An antibody Fv against an alphaproteobacterial histidine phosphatase family protein

The starting design was an antibody Fv, modelled with its CDR-H2 lying along a β-strand of the target, a histidine phosphatase family protein from Alphaproteobacteria. All structures and outcomes below came from structure prediction and were not tested experimentally.

Target sequence, possibly a single domain of the protein: MRAKPGQHLSQDGVSLAQHIGRDLGPFDLVVTSELPRAIETAIAMGFAVDRYVADLGILPDMVLAALAWPNSLTAISKILDEDQNCLRFAQQQAELWRDIFDQLSDDQSALIITHGGIIELGALGFLPDSTPNNLGDAVGYCEGFRFTKQGEVFTCETLQVDENLRLIHN

Starting design: VH: QVQLVQSGAEVKKPGASVKVSCKASGYTFTKYDLNWVRQAPGQGLEWIGVISIDKLVLWLDQKFKDRVTITVDKSTSTAYMELSSLRSEDTAVYYCARNLGPFGGPGYWGQGTLVTVSS VL: EIVLTQSPATLSLSPGERATLSCRASESLLSDGDNFLNWFQQKPGQPPKLLIHAASTLASGVPSRFSGSGSGTDFTLTISSLEPEDFAVYFCQQYNKLPETFGGGTKVEIK

Backbone model:
């Protein structure tokens, strides 16, 4: 069986990561999956990687097949209501993100770099059920979410790349 | 029967804070998301945010993100919204509203809480 | 954010007449086959009351004279024969994208 080779970040990906990284951080903790593309993204953004977490880069074939990837966040949210494997994965991914957050002290921040499919499922496991429609299509490269904890409550916002910068192909 | 009962009217000075309560009954409090919406006198409705009670995750309209604090007491089935640094344009009726379900918008509304900000 | 434009701003009609209210969205509210649009009725001093959800589904306890139609960006609320209690302000609301937004309302008033 040939798994996807350790795919590396393209030159266009490097350029976008460098551009976005200038306005991010600093971070007290930088965590990526074990895949070269994720590690290279953090480095291109200007951040050394503190930890590798395999579960940030592993999307089981059964879950991927159920998602019909790529798919809208609305469609994926409906799949979670019907598929226990997808729901379990989403909850486990969100819990992984909460565990990483729990390693921070009050004034600290972390950067977590993961992959398409995984980020959507983790976000749906994390966010209010009523907001998945509002996330639109699949998350683009260098797009994501910011979570800020105030007391016991997390506040969420999206991080989006300007349309003219999105998916730089040159 | 789904019921949302809010705290009473408040009169505040500019710069103060106000905390509005919303007590839920007639359903499992943690199962449904709760919205906060306001309506200035003679004006349309303005969405403030939505909170997942079980996950304790809040999505706020960006214009409120630095001034609104939402807390929840699961033992009394009560949510609280605090708005700080009040200005005269914050004078409005503030509503809590429970969603119909995962893919529904706000369907069950509290009676509203009038907050008047005046010097 | 998605802008909802309601027209007309005021609709002056008599009891028994048909009311047709329009709501237009600045971007599509259709996601995965569903339209994420609600209609509310609001009378003075009262909270909004849900009439229609998902563009066309009648809410529990709402009279059958109310109906919703449309898809994507163009939506319509129809009251087939106005009753005295139907003179109120009607708002559309989208929940397809955050922040959720409301239309400016259509006041249905007695002629």
């Amino acid at each position: 069986m040939r798994a996807k080779p350790g795919q590396h970040l393209s030159q266009d990906g490097v350029s976008l990561a460098q551009h976005i990284g200038r306005d991010l951080g600093p971070f007290d903790l930088v965590v990526t999956s074990e895949l070269p593309r994720a590690i290279e993204t953090a480095i291109a953004m200007g951040f050394a990687v503190d930890r590798y977490v395999a579960d940030l880069g592993i999307l089981p074939d059964m879950v991927l097949a159920a998602l019909a990837w790529p798919n809208s966040l609305t469609a994926i949210s409906k799949i979670l209501d019907e598929d226990q494997n997808c729901l379990r994965f989403a909850q486990q991914q969100a819990e992984l993100w909460r565990d990483i957050f729990d390693q921070l002290s009050d004034d600290q921040s972390a950067l977590i770099i993961t992959h398409g499919g995984i980020i959507e499922l983790g976000a749906l496991g994390f966010l209010p059920d009523s907001t998945p429609n509002n996330l639109g299509d699949a998350v683009g490269y260098c797009e994501g979410f910011r979570f800020t904890k105030q007391g016991e409550v997390f506040t969420c916002e999206t991080l989006q790349v300007d349309e003219n910068l999105r998916l730089i192909h040159n | 029967q789904v019921q949302l009962v809010q705290s009473g009217a408040e009169v505040k000075k500019p710069g103060a804070s106000v905390k509005v309560s919303c007590k839920a009954s007639g359903y499992t409090f943690t199962k449904y998301d709760l919205n906060w919406v306001r309506q200035a006198p003679g004006q349309g409705l303005e969405w403030i945010g939505v909170i997942s009670i079980d996950k304790l995750v809040l999505w706020l309209d960006q214009k409120f993100k630095d001034r609104v604090t939402i807390t929840v007491d699961k033992s009394t089935s009560t949510a609280y919204m605090e708005l700080s640094s009040l200005r005269s344009e914050d004078t409005a009726v503030y509503y809590c509203a429970r969603n119909l379900g995962p893919f529904g918008g706000p369907g069950y509304w509290g009676q509203g809480t009038l907050v008047t900000v005046s010097s | 954010e998605i802008v909802l434009t309601q027209s007309p701003a005021t609709l002056s009609l008599s009891p028994g007449e048909r009311a047709t209210l329009s709501c237009r969205a600045s971007e599509s509210l259709l996601s995965d086959g569903d339209n994420f649009l609600n209609w509310f009725q609001q009378k003075p001093g009262q909270p909004p009351k849900l009439l229609i959800h998902a563009a066309s589904t009648l809410a529990s306890g709402v009279p059958s004279r109310f109906s919703g139609s449309g898809s994507g960006t163009d939506f319509t609320l129809t009251i087939s024969s106005l009753e005295p209690e139907d003179f109120a302000v009607y708002f559309c609301q989208q929940y397809n994208k955050l922040p959720e937004t409301f239309g400016g309302g259509t006041k249905v008033e007695i002629k």

Residues are numbered sequentially along each chain, not by an antibody scheme. Binder residues are marked VH or VL, and unmarked residues belong to the target. VH Leu56 and VH Leu58 paired their backbones with the strand at Phe154 and Cys156, while VH Val57 and VH Trp59 made hydrophobic contacts alongside. VH Asp33 and VH Lys55 engaged the loop around Asp129, and CDR-L3 met it farther along, at Asn134. CDR-H3 and CDR-L1 reached the helix bearing Lys78.

Mutant 1. VH lysine 55, in CDR-H2, was changed to arginine. The lysine had formed a salt bridge with Asp129, hydrogen-bonded to the backbones of Leu124 and Leu127, and touched Gly125 and Phe126, while its own backbone bonded to Arg98. The substitution was predicted to leave the stability of the complex about unchanged, and lysine was retained. Arginine reproduced these interactions except the Phe126 contact, suggesting that either long, positively charged side chain could serve the backbone carbonyls and nearby carboxylate.

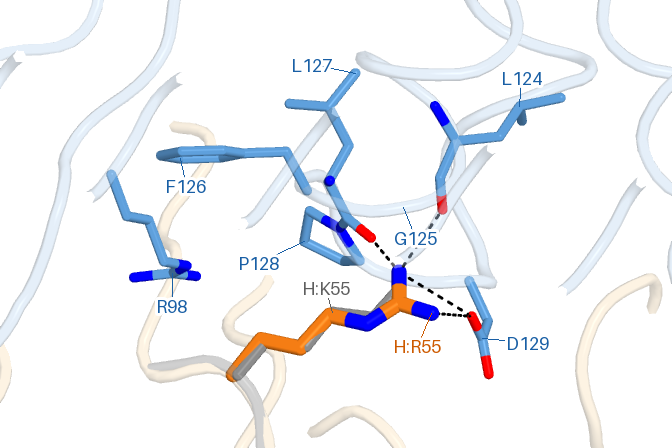
VH lysine 55 to arginine near Arg98, Leu124, Leu127 and Asp129, with the old side chain in gray, the new one in orange and target residues in blue. Throughout, dashed lines are the polar contacts of just the one model drawn; the discussion ignores those that don't recur across predictions.

Mutant 2. VH serine 52 was changed to leucine and VH lysine 55 to glutamine, both in CDR-H2. The serine had rested against Pro128, close to the lysine's polar contacts. In the prediction, the pair appeared to compromise binding severely, and it was discarded. The Fv could no longer be placed reliably. Leucine may have crowded Pro128, and glutamine removed the charge facing Asp129, but the effects could not be separated.

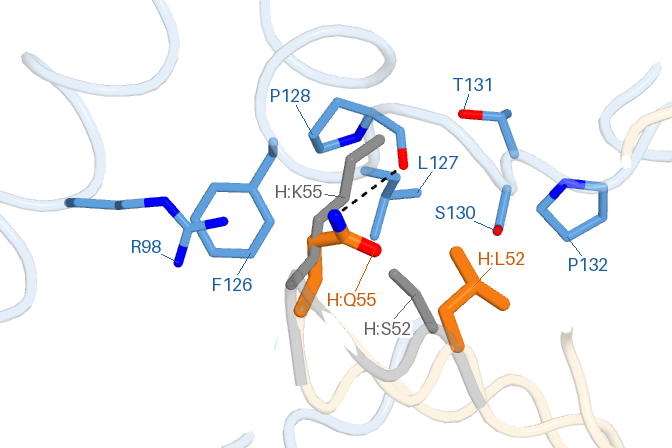
VH serine 52 to leucine and VH lysine 55 to glutamine, with Arg98, Phe126, Leu127 and Pro128.

Mutant 3. VH leucine 58, in CDR-H2, was changed to alanine. The leucine had engaged Phe154 and Cys156 through backbone hydrogen bonds. This substitution amounted to an upgrade in predicted binding and became the running best. Alanine kept the same bonds, indicating that strand pairing did not need a large side chain here. The contacts did not explain the gain itself.

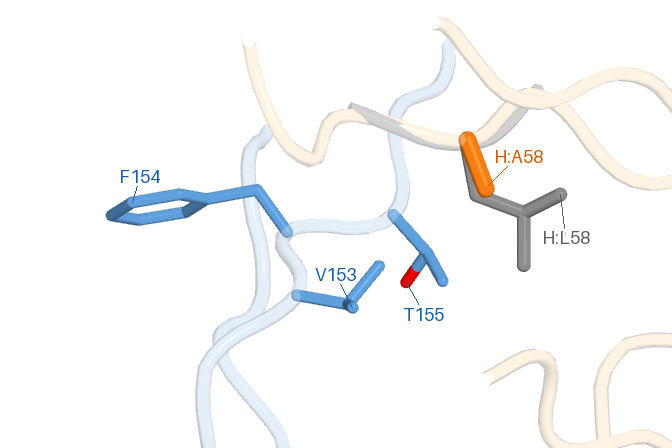
VH leucine 58 to alanine beside Val153, Phe154 and Thr155.

Mutant 4. VH valine 57, in CDR-H2, was changed to tryptophan. The valine had sat among Phe126, Leu127, Pro128 and Phe154. Against the target, the mutant was computed to be a large regression from the running best and was set aside. No trustworthy binding arrangement emerged. The indole ring was probably too large for the hydrophobic recess between loop and strand.

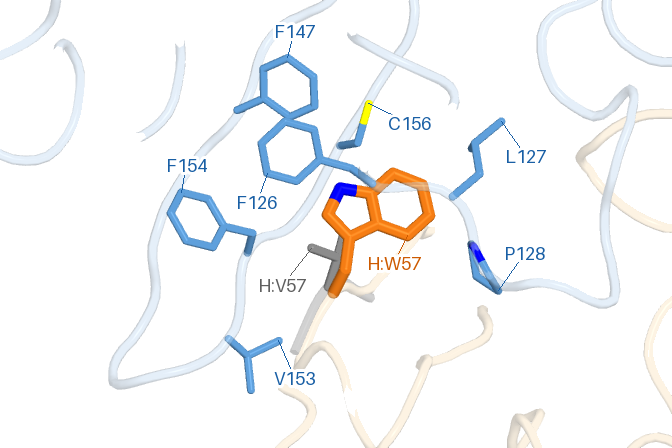
VH valine 57 to tryptophan among Phe126, Leu127, Pro128 and Phe154.

Mutant 5. VH valine 57 was changed to leucine and VL aspartate 32, in CDR-L1, to phenylalanine. The valine had occupied the recess just described. In the running best, the aspartate had touched Ala75 and held Lys78 through a salt bridge and a backbone hydrogen bond. The result was a far worse predicted binder, which was not kept. Its position on the target was uncertain. Leucine may have fitted less well than the shorter, β-branched valine, and phenylalanine could not pair with the charge of Lys78. Either could have been responsible.

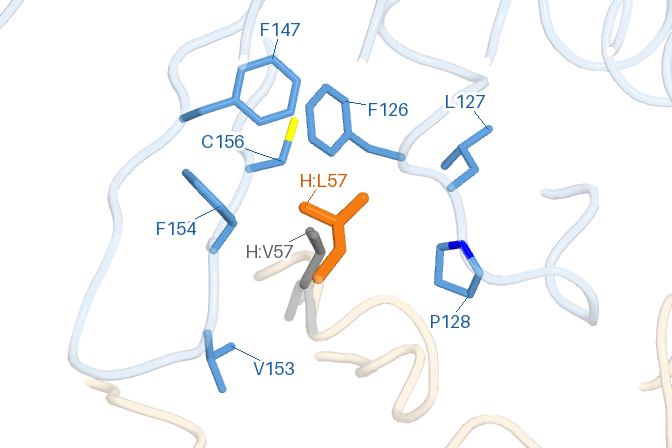
VH valine 57 to leucine, with Phe126, Leu127, Pro128 and Phe154.

Mutant 6. VH serine 52 was changed to glutamine and VH asparagine 99, in CDR-H3, to aspartate. The serine had contacted Pro128, whereas the asparagine only grazed Ser130 in the running best. The pair was predicted to destabilize the complex greatly and was dropped. The model gave no dependable placement. As in mutant 2, a larger residue at VH 52 accompanied a steep decline, consistent with limited room beside Pro128. However, neither mutant isolated that position, and the added negative charge near Asp129 may also have mattered.

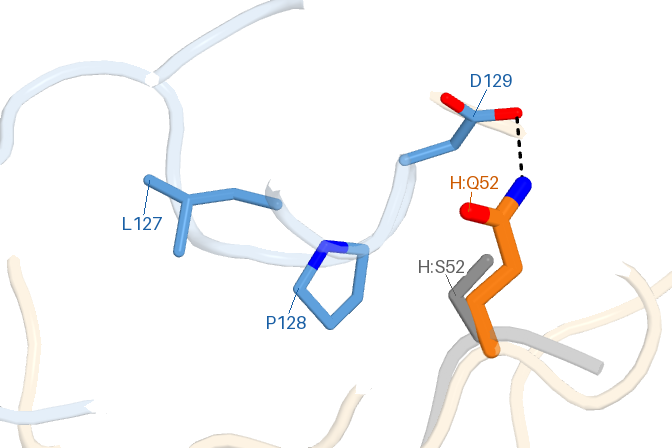
VH serine 52 to glutamine beside Leu127, Pro128 and Asp129.

Mutant 7. VH phenylalanine 103, in CDR-H3, was changed to arginine. The ring had lain against Ser77 and Lys78 on the helix. By the prediction, the substitution appeared to boost binding, and it joined VH Ala58 in the running best. Arginine still touched Lys78 and added a salt bridge to Asp81. Elsewhere, VH Pro102 gained a backbone hydrogen bond with Ser130, and VL Asp32 reached Thr74. This polar helix face probably suited a long side chain ending in a positive charge better than an aromatic ring.

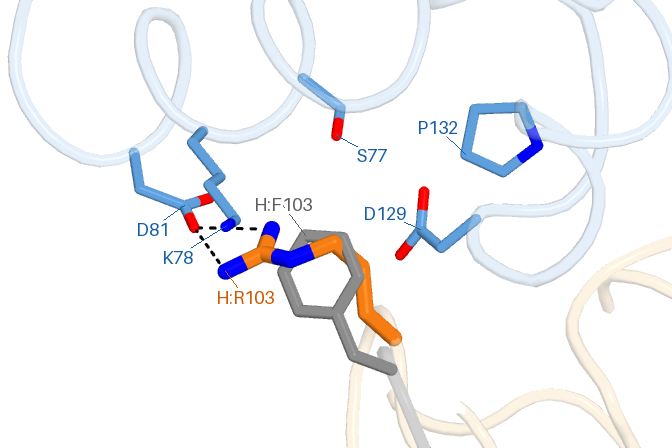
VH phenylalanine 103 to arginine near Ser77, Lys78 and Asp81.

Mutant 8. VH arginine 103, which had contacted Lys78 and paired with Asp81, was changed to asparagine. This was a downgrade in predicted binding, so arginine stayed. Asparagine made no persistent contact with the target. VL Asp32 also lost its salt bridge with Lys78 and instead hydrogen-bonded to Ser72 and the backbone of Ala75. Polarity alone therefore seemed insufficient at VH 103, where reach and charge were the likely advantages of arginine.

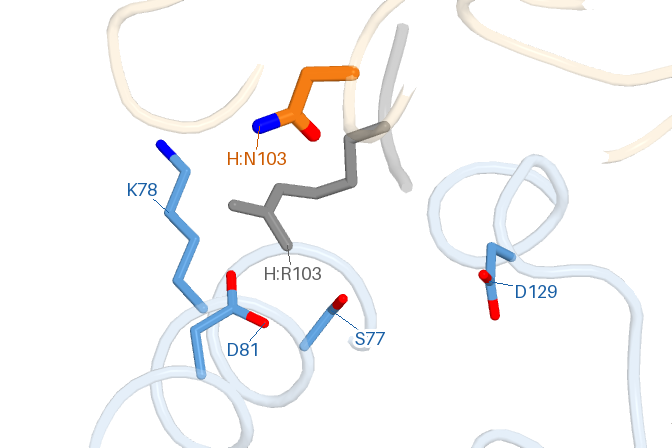
VH arginine 103 to asparagine, with Ser77, Lys78 and Asp81.

Mutant 9. VH isoleucine 51, in CDR-H2, was changed to leucine. The isoleucine had leaned on Val153 of the strand. The computed result was essentially no change from the running best, which kept isoleucine. Leucine only brushed Val153, and VL Asp32 exchanged its Lys78 salt bridge for a hydrogen bond to the Ala75 backbone. The position seemed tolerant of either isomer, and that salt bridge could apparently be traded at little cost.

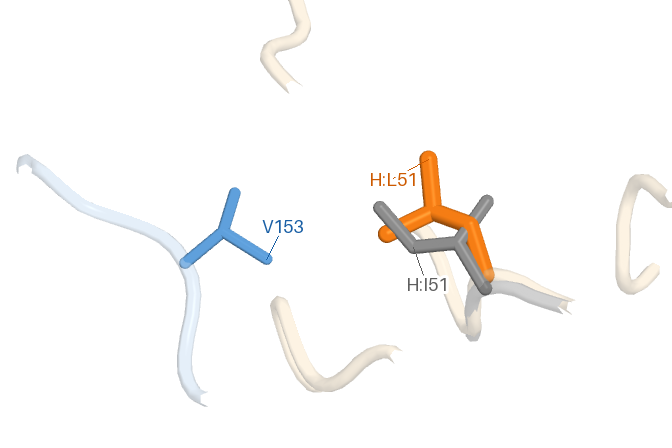
VH isoleucine 51 to leucine next to Val153.

Mutant 10. VH lysine 55 was changed to phenylalanine and VL serine 31, in CDR-L1, to asparagine. The lysine had bonded to Asp129 and the backbones of Leu124 and Leu127, while the serine had made only glancing contact with Thr74 and Asn133. The combination gave a worse predicted binder and was not carried forward. Phenylalanine lay against Ala94, Gly125 and Phe126 and kept the backbone bond to Arg98, but lost the lysine's other polar interactions. VL Asn31 hydrogen-bonded to Thr74 and Asn133, and VH Arg103 to Ser77. VH Val57 shifted from Phe154 to Phe147, and VH Pro102 lost its bond with Ser130. Removal of the charged hydrogen-bond donor at VH 55 plausibly outweighed the new contacts, although neither substitution was tested alone.

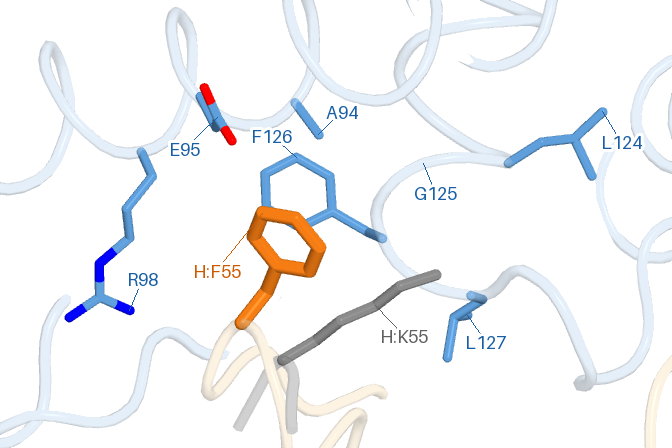
VH lysine 55 to phenylalanine, with Ala94, Arg98, Gly125 and Phe126.

Mutant 11. VH valine 57 was again changed to tryptophan, now with VH Arg103 present. The valine had still been in contact with Phe126, Leu127, Pro128 and Phe154. The substitution was predicted to destabilize the complex strongly, and valine was retained. This time the model placed the tryptophan, which kept those neighbors and added Phe147, Thr155 and Cys156. However, VH Asp33 lost its hydrogen bonds to Ser130, and VH Lys55 its bond to the Leu124 backbone. The larger ring may have wedged the loop away from its polar partners, at a cost that extra hydrophobic contact did not repay.

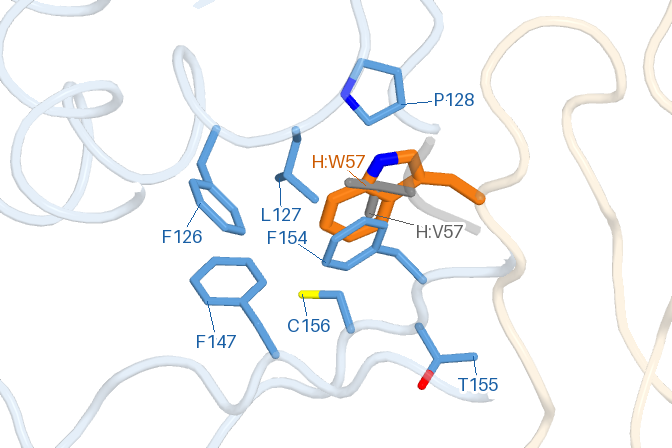
VH valine 57 to tryptophan, with Phe126, Pro128, Phe147, Phe154 and Cys156.

Mutant 12. VH valine 50, in CDR-H2, was changed to alanine. The valine had only skimmed Ser130 and Thr131. In the model, the substitution appeared to compromise binding heavily, and it was rejected. Alanine had no lasting target contact, but so small a loss did not account for the decline. Valine may have supported the shape of the binding site from within the Fv.

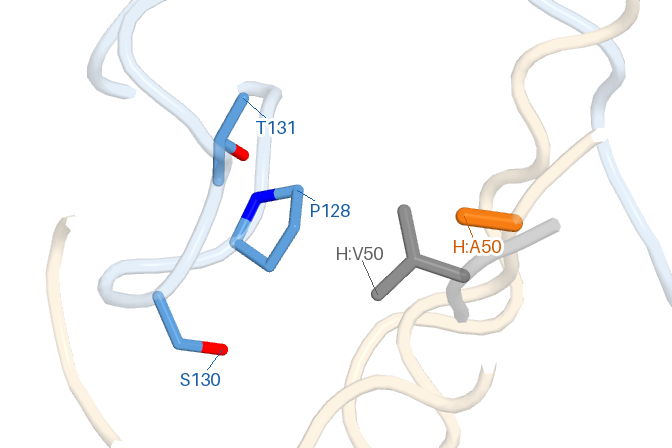
VH valine 50 to alanine near Pro128, Ser130 and Thr131.

Mutant 13. VH proline 102, in CDR-H3, and VL leucine 98, in CDR-L3, were each changed to lysine. The proline had shared a backbone hydrogen bond with Ser130. The leucine had touched Thr131 and Asn134 and bonded to the latter through its backbone. The pair represented an upgrade in predicted binding, and both entered the running best. VH Lys102 gave up the Ser130 bond but formed a salt bridge with Asp81 and lay against Asp129. VL Lys98 kept the Asn134 interactions and hydrogen-bonded to the Ser130 backbone. Both lysines plausibly complemented this acidic, carbonyl-rich surface, though their separate contributions were unknown.

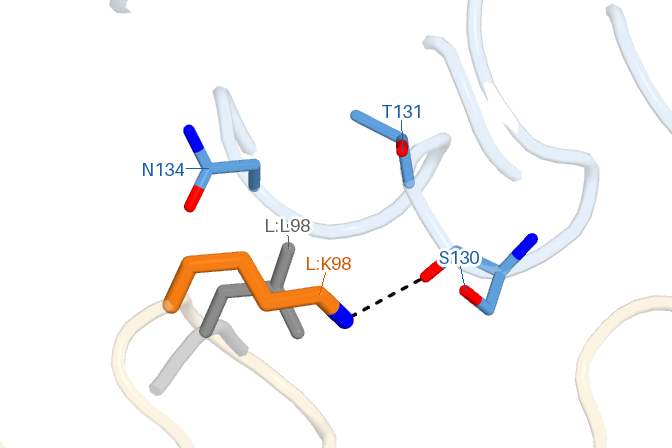
VL leucine 98 to lysine beside Ser130, Thr131 and Asn134.

Mutant 14. VH aspartate 54, in CDR-H2, was changed to glutamate and VH proline 106, in CDR-H3, to isoleucine. Neither original residue had consistently touched the target. The mutant was computed to be an improvement on the running best, and both substitutions were kept. The new residues also made no regular contact, but the interface shifted around them. VH Trp59 moved from Thr131 to Pro132, and VL Ser31 and VL Asn96 gained hydrogen bonds with Asn133. VL Phe36 lost contact with Asn133, and VL Lys98 no longer rested against Asn134. An indirect effect on loop conformation was possible, but the contacts did not establish a cause.

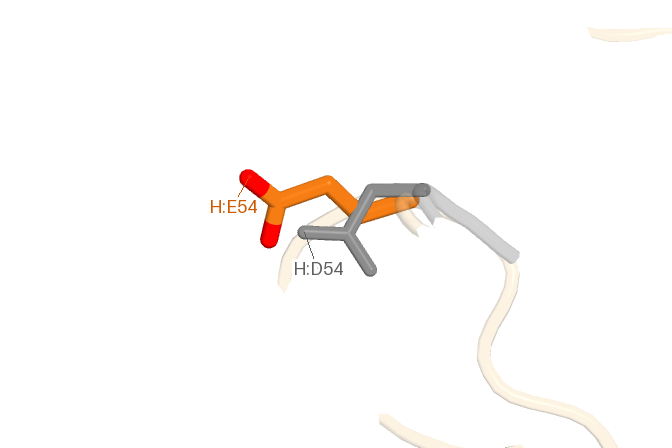
VH aspartate 54 to glutamate, with no target residue close enough to be drawn.

Mutant 14 was the best design overall, with a confidently modelled interface and far better predicted binding than the start. It carried VH Glu54, VH Ala58, VH Lys102, VH Arg103, VH Ile106 and VL Lys98.

Final design: VH: QVQLVQSGAEVKKPGASVKVSCKASGYTFTKYDLNWVRQAPGQGLEWIGVISIEKLVAWLDQKFKDRVTITVDKSTSTAYMELSSLRSEDTAVYYCARNLGKRGGIGYWGQGTLVTVSS VL: EIVLTQSPATLSLSPGERATLSCRASESLLSDGDNFLNWFQQKPGQPPKLLIHAASTLASGVPSRFSGSGSGTDFTLTISSLEPEDFAVYFCQQYNKKPETFGGGTKVEIK

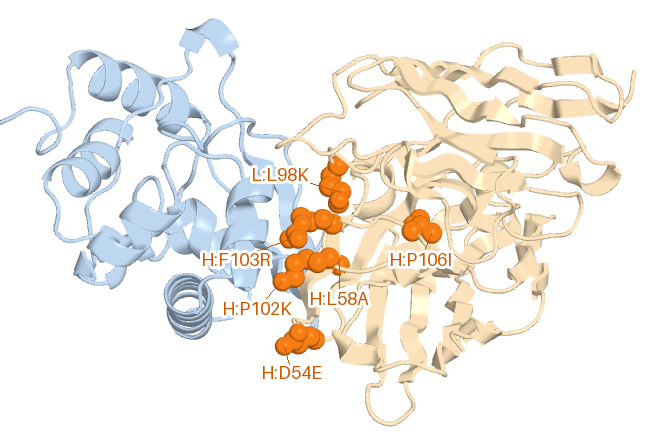
The whole final complex, with the target in pale blue, the binder in pale orange and side chains that differ from the start as orange spheres.

For this target, the predictions favored a CDR-H2 paired with the strand at Phe154 and Cys156, with alanine preferred to leucine at VH 58. Beside it, compact VH Val57 suited the recess at Phe126, Leu127, Pro128 and Phe154, and VH Trp59, never varied, covered the neighboring surface. On the loop, they favored lysine or arginine at VH 55 for the backbones of Leu124 and Leu127, although the Asp129 salt bridge was absent from the final model. VH Asp33 and CDR-L3, including VL Lys98, supplied hydrogen bonds between Asp129 and Asn134. On the helix, the favored arrangement placed long, positive side chains at VH 103 and, less certainly, VH 102 toward Asp81, with VL Asp32 and VL Asp34 facing Lys78. The predictions argued against tryptophan at VH 57, alanine at VH 50 and a short, neutral residue at VH 103. On the weaker evidence of paired substitutions, they also disfavored enlarging VH Ser52, removing the charge at VH 55, and combining leucine at VH 57 with phenylalanine at VL 32.